A binder for this site on a bacterial RNase H type-1 domain-containing protein faces a mixed chemical problem. The surface is mostly helical, with leucines, tyrosines and a proline lying among glutamines and charged side chains. Covering the greasy parts means displacing water, and any polar group buried along the way needs a new partner.

The target sequence: MANLDKLILYTDGASLGNPGRAGIGIIIYNQNRDVIRRMTEFIGINTNNVAEYMALIYALQEALYLKAKELSCFLDSELVVKQLEGSYKVKDSKLKPLYYQIKHLENFFQKVSFSYISRDRNKEADKLAKEAAKKKRG

The starting design, a 76-residue minibinder: MSEEEREELERLKKEIPGSEDKSVDLLAKLFKKKVAEALADESLSEEEKKEKVKLLAKMFGISYETAEKLMKRLQQ

The predicted pose of the binder on its target:
Amino acid sequence: MANLDKLILYTDGASLGNPGRAGIGIIIYNQNRDVIRRMTEFIGINTNNVAEYMALIYALQEALYLKAKELSCFLDSELVVKQLEGSYKVKDSKLKPLYYQIKHLENFFQKVSFSYISRDRNKEADKLAKEAAKKKRG
Amino acid sequence: MSEEEREELERLKKEIPGSEDKSVDLLAKLFKKKVAEALADESLSEEEKKEKVKLLAKMFGISYETAEKLMKRLQQ
């Protein structure tokens, strides 16, 4: 039984200001709720929405390295989820290339779903993203 | 940034889908960083490094020809 075929991803992007110092937080579980990865990265000065999209890009890339086939992605941004589902158009020119990158990455998997969750249910990813955004850089 | 590094970044940006220079710049710089990390990973054989760079190129929608040029420059 391949424990990595179906992964569950929790992601969050945070910035200290909008735009401001930005970070991403990612937690990847298998179907048994074992933690497979905890990831964090400082991504420079960016908006909240850019950070949210970048968090997904990093997470999907890692899932591909793990050779996952199906992904369930959970985000606490209803806007981003609706954009990725096709319910909302992506009109922001800063987000369009990131949106296209995510759609390109989806093609490597058999199935990718995006679901909204409340911030209260995304606390660990949120904490990781905020910690990354606060890292000191010269 | 050297002129060679600027030309390299612009070449990467032309291959990445999208119209906004700033977000394409972010993706191009991420690609460059990921390639450099793969090449610096001493646990990988030379063949494994090439395969990882091929996968990275596919992930970003960048041709392997362009990725290979970057790989060769980073290895001198």
């Amino acid at each position: 039984m391949a424990n990595l075929d179906k992964l569950i991803l929790y992601t969050d992007g945070a910035s200290l200001g909008n735009p401001g110092r930005a970070g991403i937080g990612i937690i990847i579980y298998n179907q048994n709720r074992d933690v497979i990865r905890r990831m964090t990265e400082f991504i420079g000065i960016n908006t909240n929405n850019v950070a949210e999209y970048m968090a997904l890009i990093y997470a999907l890339q890692e899932a591909l390295y793990l050779k996952a086939k199906e992904l369930s992605c959970f985000l606490d941004s209803e806007l981003v989820v609706k954009q990725l589902e096709g319910s909302y158009k992506v009109k922001d020119s800063k987000l369009k290339p990131l949106y296209y990158q995510i759609k390109h990455l989806e093609n490597f998997f058999q199935k990718v779903s995006f679901s909204y969750i409340s911030r209260d249910r995304n606390k660990e990813a949120d904490k990781l993203a905020k910690e990354a955004a606060k890292k000191k850089r010269g | 940034m050297s002129e060679e590094e600027r030309e390299e970044l612009e070449r990467l940006k032309k291959e990445i889908p999208g119209s906004e220079d700033k977000s394409v710049d972010l993706l191009a710089k991420l690609f460059k960083k990921k390639v450099a990390e793969a090449l610096a990973d001493e646990s990988l054989s030379e063949e494994e490094k090439k395969e990882k760079v091929k996968l990275l190129a596919k992930m970003f929608g960048i041709s392997y020809e362009t990725a290979e040029k970057l790989m060769k420059r980073l290895q001198q």

All structures and changes in binding described here were predicted, and none was measured.

At the start, the binder's second helix laid Ser23, Val24 and Leu27 over the region around target Pro97, while Leu30 met target Tyr58 and Lys33 paired with target Glu41. Its third helix, including Leu55, Met59 and Phe60, covered the stretch from target Gln61 to Tyr65. Each mutant was made from the best design so far, initially the starting one, and compared with it.

In the first mutant, glutamate in place of the binder's Asp21 appeared inconsequential for predicted binding. The aspartate, in a loop, had no steady partner. Glutamate, one methylene longer, reached target Ser93, but that touch apparently added too little, and it was not kept.

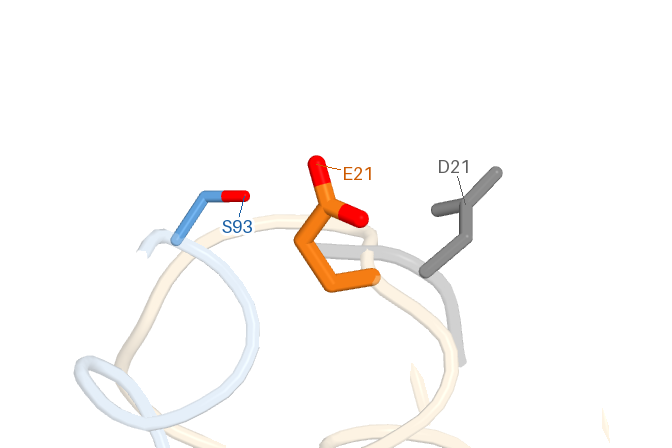
Glutamate in place of Asp21 near target Ser93, with the old side chain gray, the new one orange and target residues blue. The close-ups each come from a single predicted structure, whose polar contacts are dashed; some don't hold up in repeat predictions, and the text doesn't count them.

The consequence of phenylalanine in place of Leu30, together with serine in place of Gly61, was preserved binding in the model. Leucine had leaned on target Tyr58, and the larger ring also reached Met54 and Ile57. Binder Ser61, in a loop, formed a hydrogen bond to target His104, which glycine had only grazed. The added contacts brought no net gain, so the starting design stood.

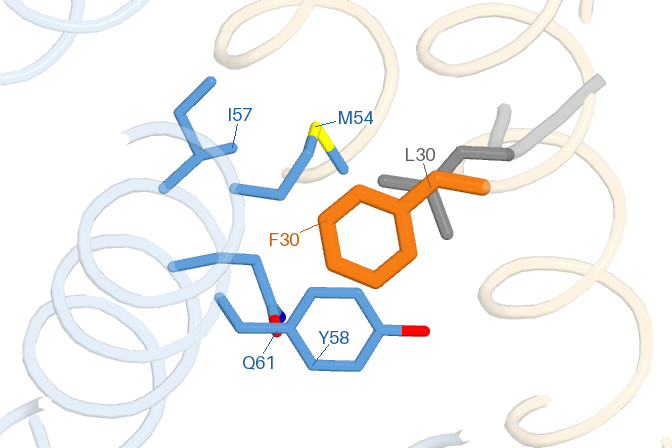
Phenylalanine in place of Leu30, with target Met54, Ile57, Tyr58 and Gln61.

What happened to predicted binding with valine in place of Leu55 and tyrosine in place of Lys58 was that it went down. Valine still touched target Tyr65, and tyrosine retained the lysine's contact with target Phe108 and its backbone hydrogen bond to His104. The contacts did not explain the loss, though both newcomers would alter the fit of the third helix. Both were dropped.

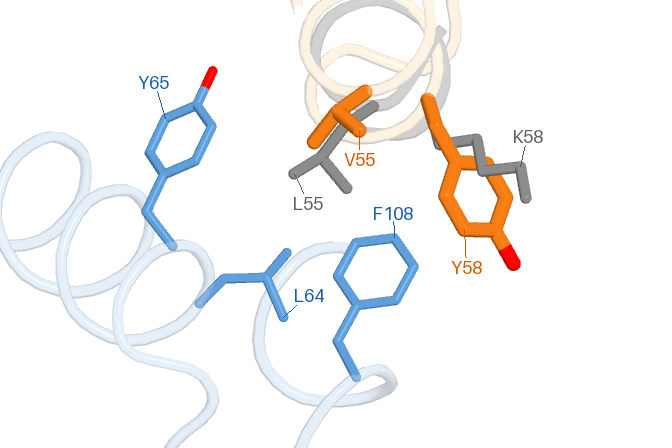
Valine in place of Leu55 and tyrosine in place of Lys58, with target Leu64, Tyr65 and Phe108.

Glutamine in place of Leu27 appeared severely detrimental to predicted binding. The leucine had nestled against target Pro97, Leu98 and Gln101, whereas the mutant could not be placed on the target with confidence. Glutamine is similar in size, but its amide is costly to take out of water, which probably made it a poor match for this largely nonpolar spot.

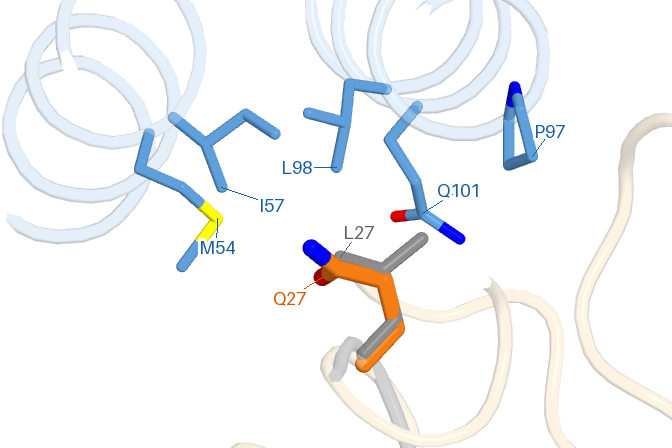
Glutamine in place of Leu27, with target Met54, Ile57, Pro97, Leu98 and Gln101.

Leucine in place of Glu20, combined with isoleucine in place of Lys58, resulted in weakened computed binding. Neither loop residue at position 20 held on to the target, and isoleucine met target His104 and Phe108 as lysine had. Both rejected replacements for Lys58 removed a flexible, charged side chain, which might have mattered, but each came with another mutation that could have been responsible.

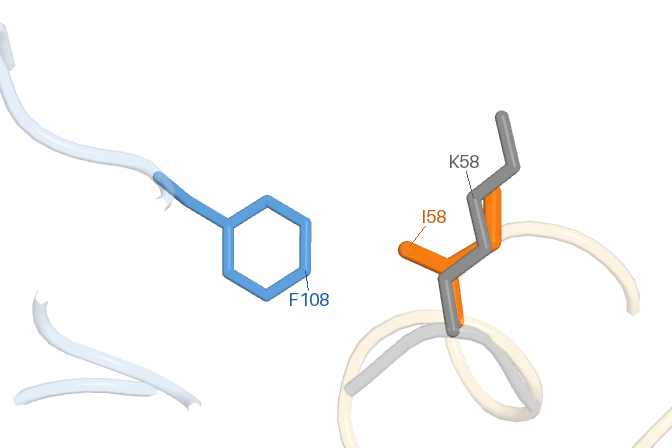
Isoleucine in place of Lys58, beside target Phe108.

With histidine in place of Leu27, predicted binding went down sharply. The leucine's fit against target Pro97 and Leu98 gave way to a complex too uncertain to interpret. A flat ring bearing polar nitrogens was presumably a poor substitute for a branched hydrocarbon, and leucine stayed.

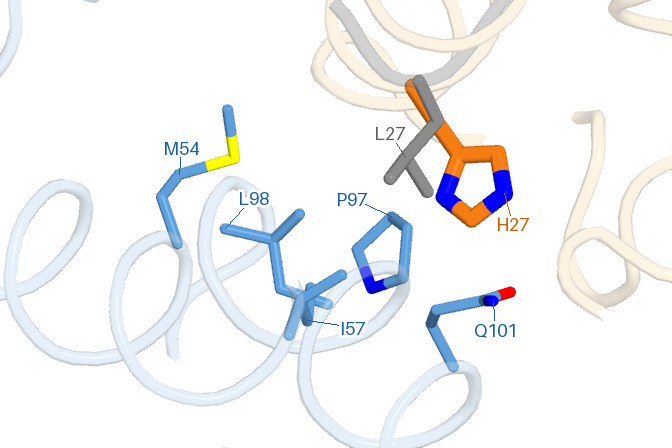
Histidine in place of Leu27, with target Met54, Ile57, Pro97, Leu98 and Gln101.

Phenylalanine in place of Leu30, this time with arginine in place of Lys33, seemed to make little difference to modelled binding. The ring extended leucine's contact with target Tyr58 to Met54 and Gln61. Arginine maintained the salt bridge to target Glu41 and added a hydrogen bond to Tyr58. This part of the second helix apparently had room for larger residues without rewarding them, and neither was adopted.

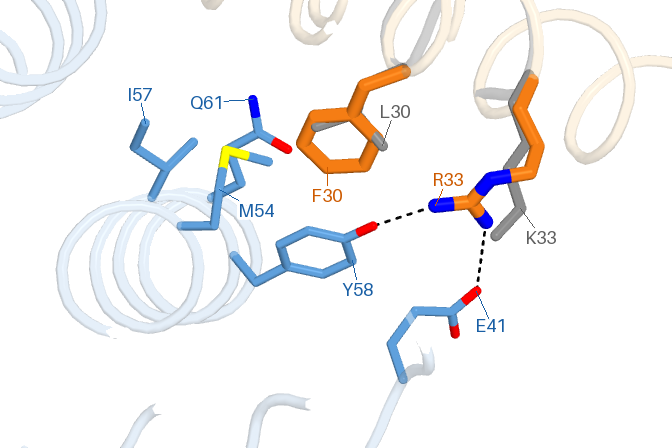
Phenylalanine in place of Leu30 and arginine in place of Lys33, with target Glu41, Met54, Ile57, Tyr58 and Gln61.

The predicted consequence of glutamine in place of Glu20 was preserved binding. Neither side chain engaged the target steadily, so removing the charge had no evident interaction to disturb. The starting design remained the best so far.

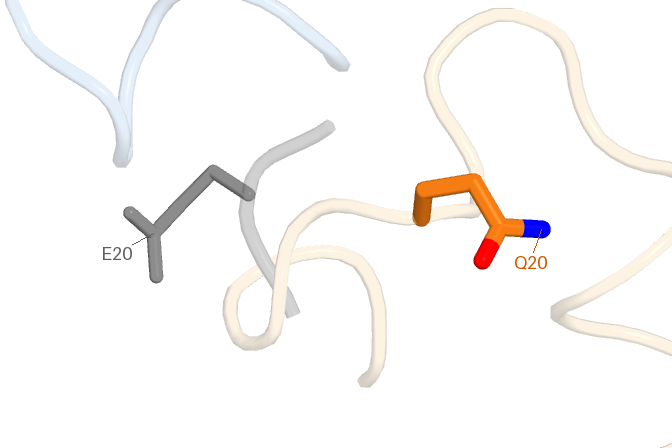
Glutamine in place of Glu20, with the old binder laid onto the new pose and no target residue near enough to draw.

What tyrosine in place of Leu27 did to computed binding was to send it far down. Once more, no reliable arrangement of the two proteins emerged. Tyrosine offers plenty of nonpolar surface, but its bulk and hydroxyl probably did not suit the space that leucine filled beside target Pro97, Leu98 and Gln101.

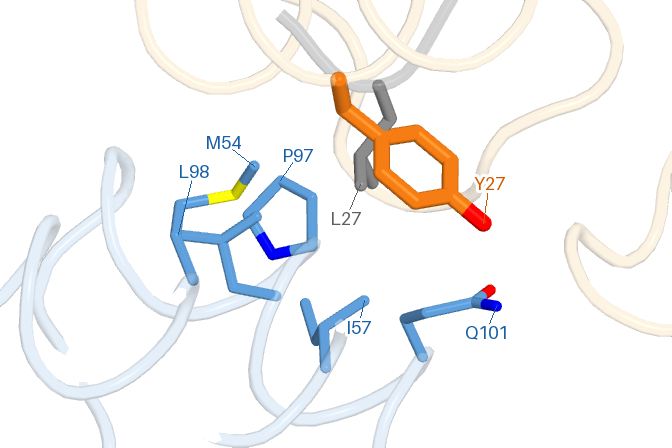
Tyrosine in place of Leu27, with target Met54, Ile57, Pro97, Leu98 and Gln101.

Threonine in place of Met59, along with tyrosine in place of Phe60, appeared detrimental to predicted binding. Methionine had stretched across target Gln61, Leu64, Tyr65 and Leu105. The short threonine kept only Leu105 and the backbone hydrogen bond to target Gln101, while binder Leu55 picked up Leu64. The tyrosine added a hydrogen bond to target Gln61, which phenylalanine had simply rested against. Lost nonpolar coverage was a plausible cause, but either mutation could have contributed, and neither was retained.

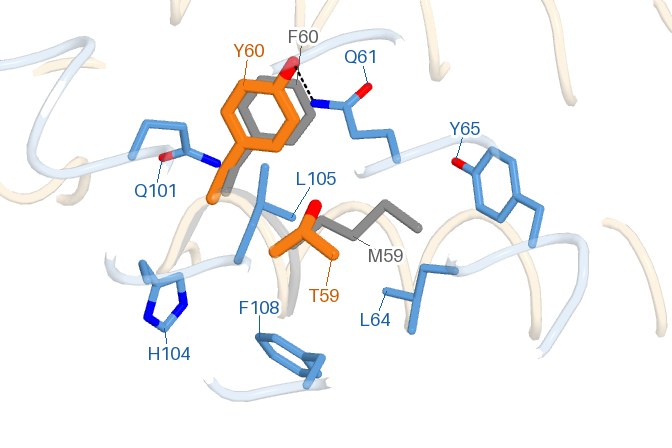
Threonine in place of Met59 and tyrosine in place of Phe60, with target Gln61, Leu64, Tyr65, Gln101, His104, Leu105 and Phe108.

Glutamate in place of Leu27, paired with serine in place of Gly61, led to greatly weakened binding in the model. Glutamate held on to target Pro97 but lost Leu98 and Gln101. Serine again bonded to target His104, and binder Leu55 gained contact with Leu64. Since the serine had been tolerated in an earlier pair, the likelier cause of this rejection was a charge in the leucine's greasy seat.

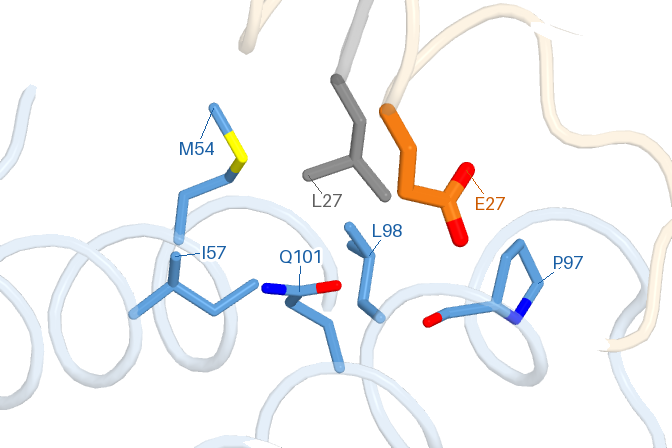
Glutamate in place of Leu27, with target Met54, Ile57, Pro97, Leu98 and Gln101.

What happened to predicted binding with glutamate in place of Lys22 was that it went up. The lysine, early in the second helix, had no lasting target contact, while glutamate formed a salt bridge with target Lys94. Reversing the charge probably turned an unfavorable neighbor into an attractive one. This mutant became the best design so far.

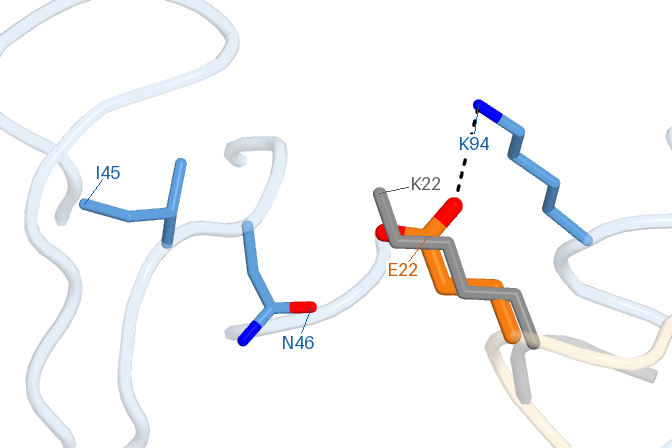
Glutamate in place of Lys22, with target Ile45, Asn46 and Lys94.

On that new background, valine in place of Ser23 and glutamine in place of Lys34 appeared inconsequential for computed binding. Valine still lay against target Lys94, Pro97 and Leu98, but lacked serine's hydrogen bond to the Lys94 backbone. Glutamine bonded to target Gln61, which lysine had only brushed, while binder Phe60 lost touch with that residue. Gains and losses may have cancelled, and the pair was set aside.

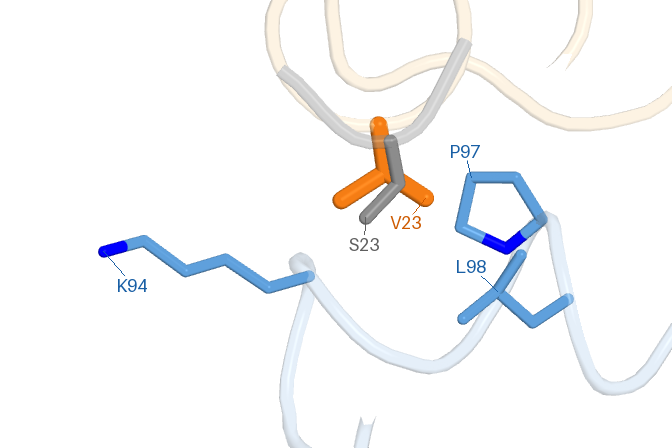
Valine in place of Ser23, with target Lys94, Pro97 and Leu98.

The consequence of glutamine in place of Glu20, plus tyrosine in place of Phe60, was weakened predicted binding. In the design carrying Glu22, binder Glu20 had come to touch target Ser93 and Lys94, with a hydrogen bond to the serine. Glutamine lost those contacts, so its earlier neutrality did not necessarily carry over. Tyrosine again added a hydrogen bond to target Gln61. The two effects could not be separated, and both mutations were discarded.

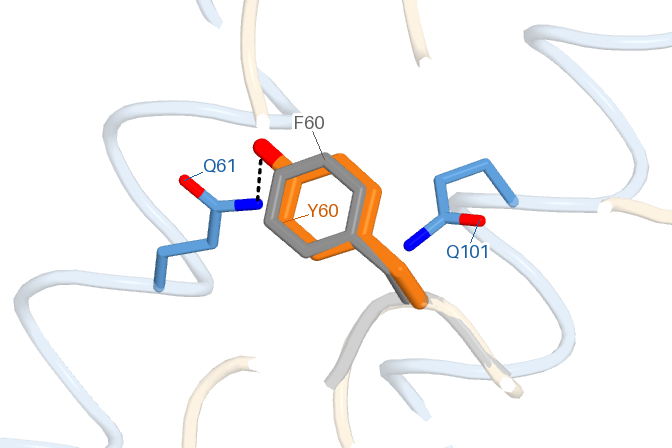
Tyrosine in place of Phe60, with target Gln61 and Gln101.

With phenylalanine in place of Leu56, modelled binding went down. Leucine had only skimmed target Tyr65, and the ring found no steady partner. So small a contact change explained little, although the extra bulk may have disturbed the binder's own third helix. Leucine was retained.

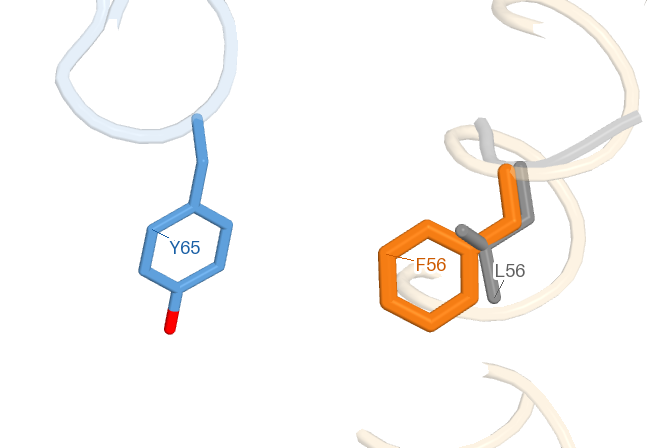
Phenylalanine in place of Leu56, near target Tyr65.

Tyrosine in place of Phe60, now on its own, appeared detrimental to predicted binding. It kept the ring's contact with target Gln61 and added the hydrogen bond seen before. That bond may not have repaid the cost of stripping water from the hydroxyl. The mutation was not kept, and it could have accounted for some of the loss in both earlier mutants that contained it.

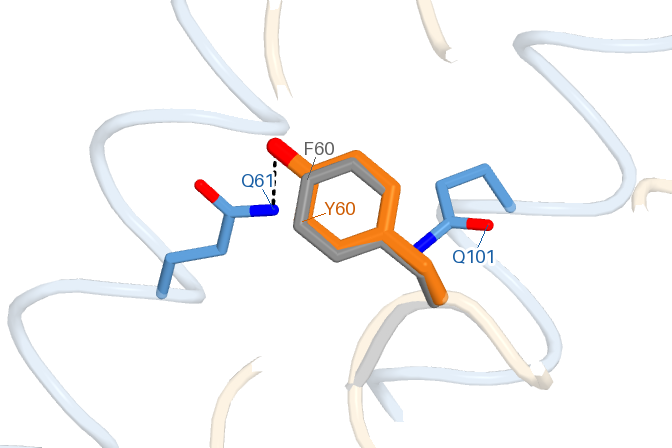
Tyrosine in place of Phe60 as a single mutation, with target Gln61 and Gln101.

The consequence of glutamate in place of Asp21, together with glycine in place of Ser23, was strengthened binding in the model. Where aspartate had lacked a partner, Glu21 formed a salt bridge with target Lys96, hydrogen-bonded to Ser93 and touched Pro97. Glycine gave up serine's contacts with target Lys94, Pro97 and Leu98 for a backbone-to-backbone hydrogen bond with Ser93. Binder Glu22 also bonded to Ser93 through its backbone, while losing its salt bridge to Lys94.

Removing a side chain may have let the main chain approach the target loop more closely. Glu21 had been neutral alone in the starting design, but glycine was never tested alone, so the credit belonged to the pair. Both were carried forward.

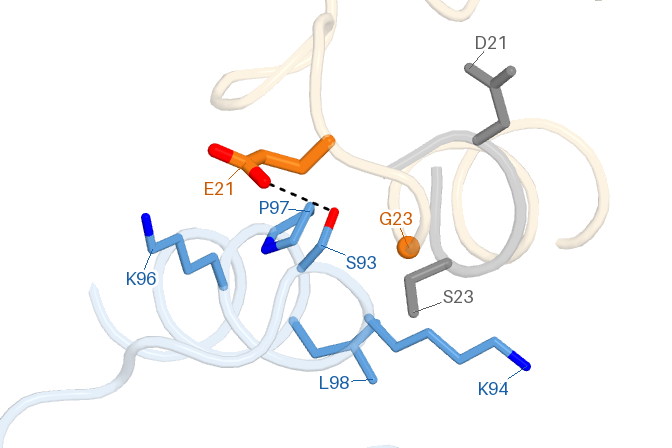
Glutamate in place of Asp21 and glycine in place of Ser23, with target Ser93, Lys94, Lys96, Pro97 and Leu98.

That mutant was the best overall. With Glu21, Glu22 and Gly23, it had a confidently modelled interface and was predicted to bind far better than the starting design.

Its sequence: MSEEEREELERLKKEIPGSEEEGVDLLAKLFKKKVAEALADESLSEEEKKEKVKLLAKMFGISYETAEKLMKRLQQ

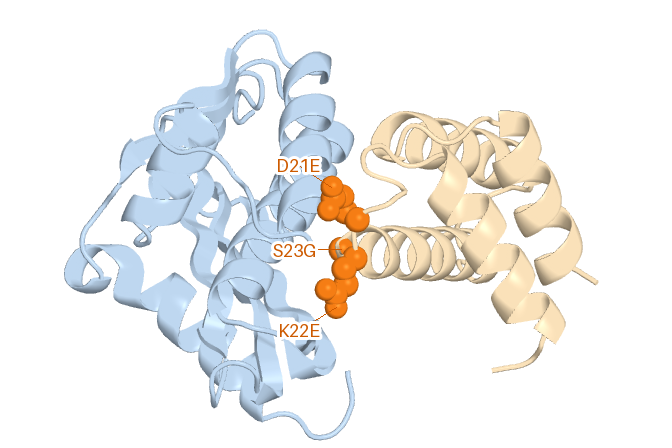
The whole final complex, with the target pale blue, the binder pale orange and side chains that differ from the start as orange spheres.

For this target, the predictions favored a nonpolar center with an acidic edge. Binder Leu27, against target Pro97, Leu98 and Gln101, was the clearest requirement, since every polar, charged or aromatic replacement tried there fared far worse. Phenylalanine was preferred to tyrosine at binder position 60, and leucine to phenylalanine at 56. Met59 spanned the patch around target Leu64 and Leu105 and looked worth keeping, as did Leu55 and Lys58, though none was changed alone.

Near target Ser93, Lys94 and Lys96, the predictions favored glutamates at binder positions 21 and 22, combined with glycine at 23 and backbone hydrogen bonding to Ser93. Positions 30 and 33 were more forgiving, accepting leucine or phenylalanine beside target Tyr58 and lysine or arginine opposite Glu41. The things to avoid were a lysine at 22, polarity or excess bulk at 27, and the assumption that an extra hydrogen bond would by itself improve predicted binding.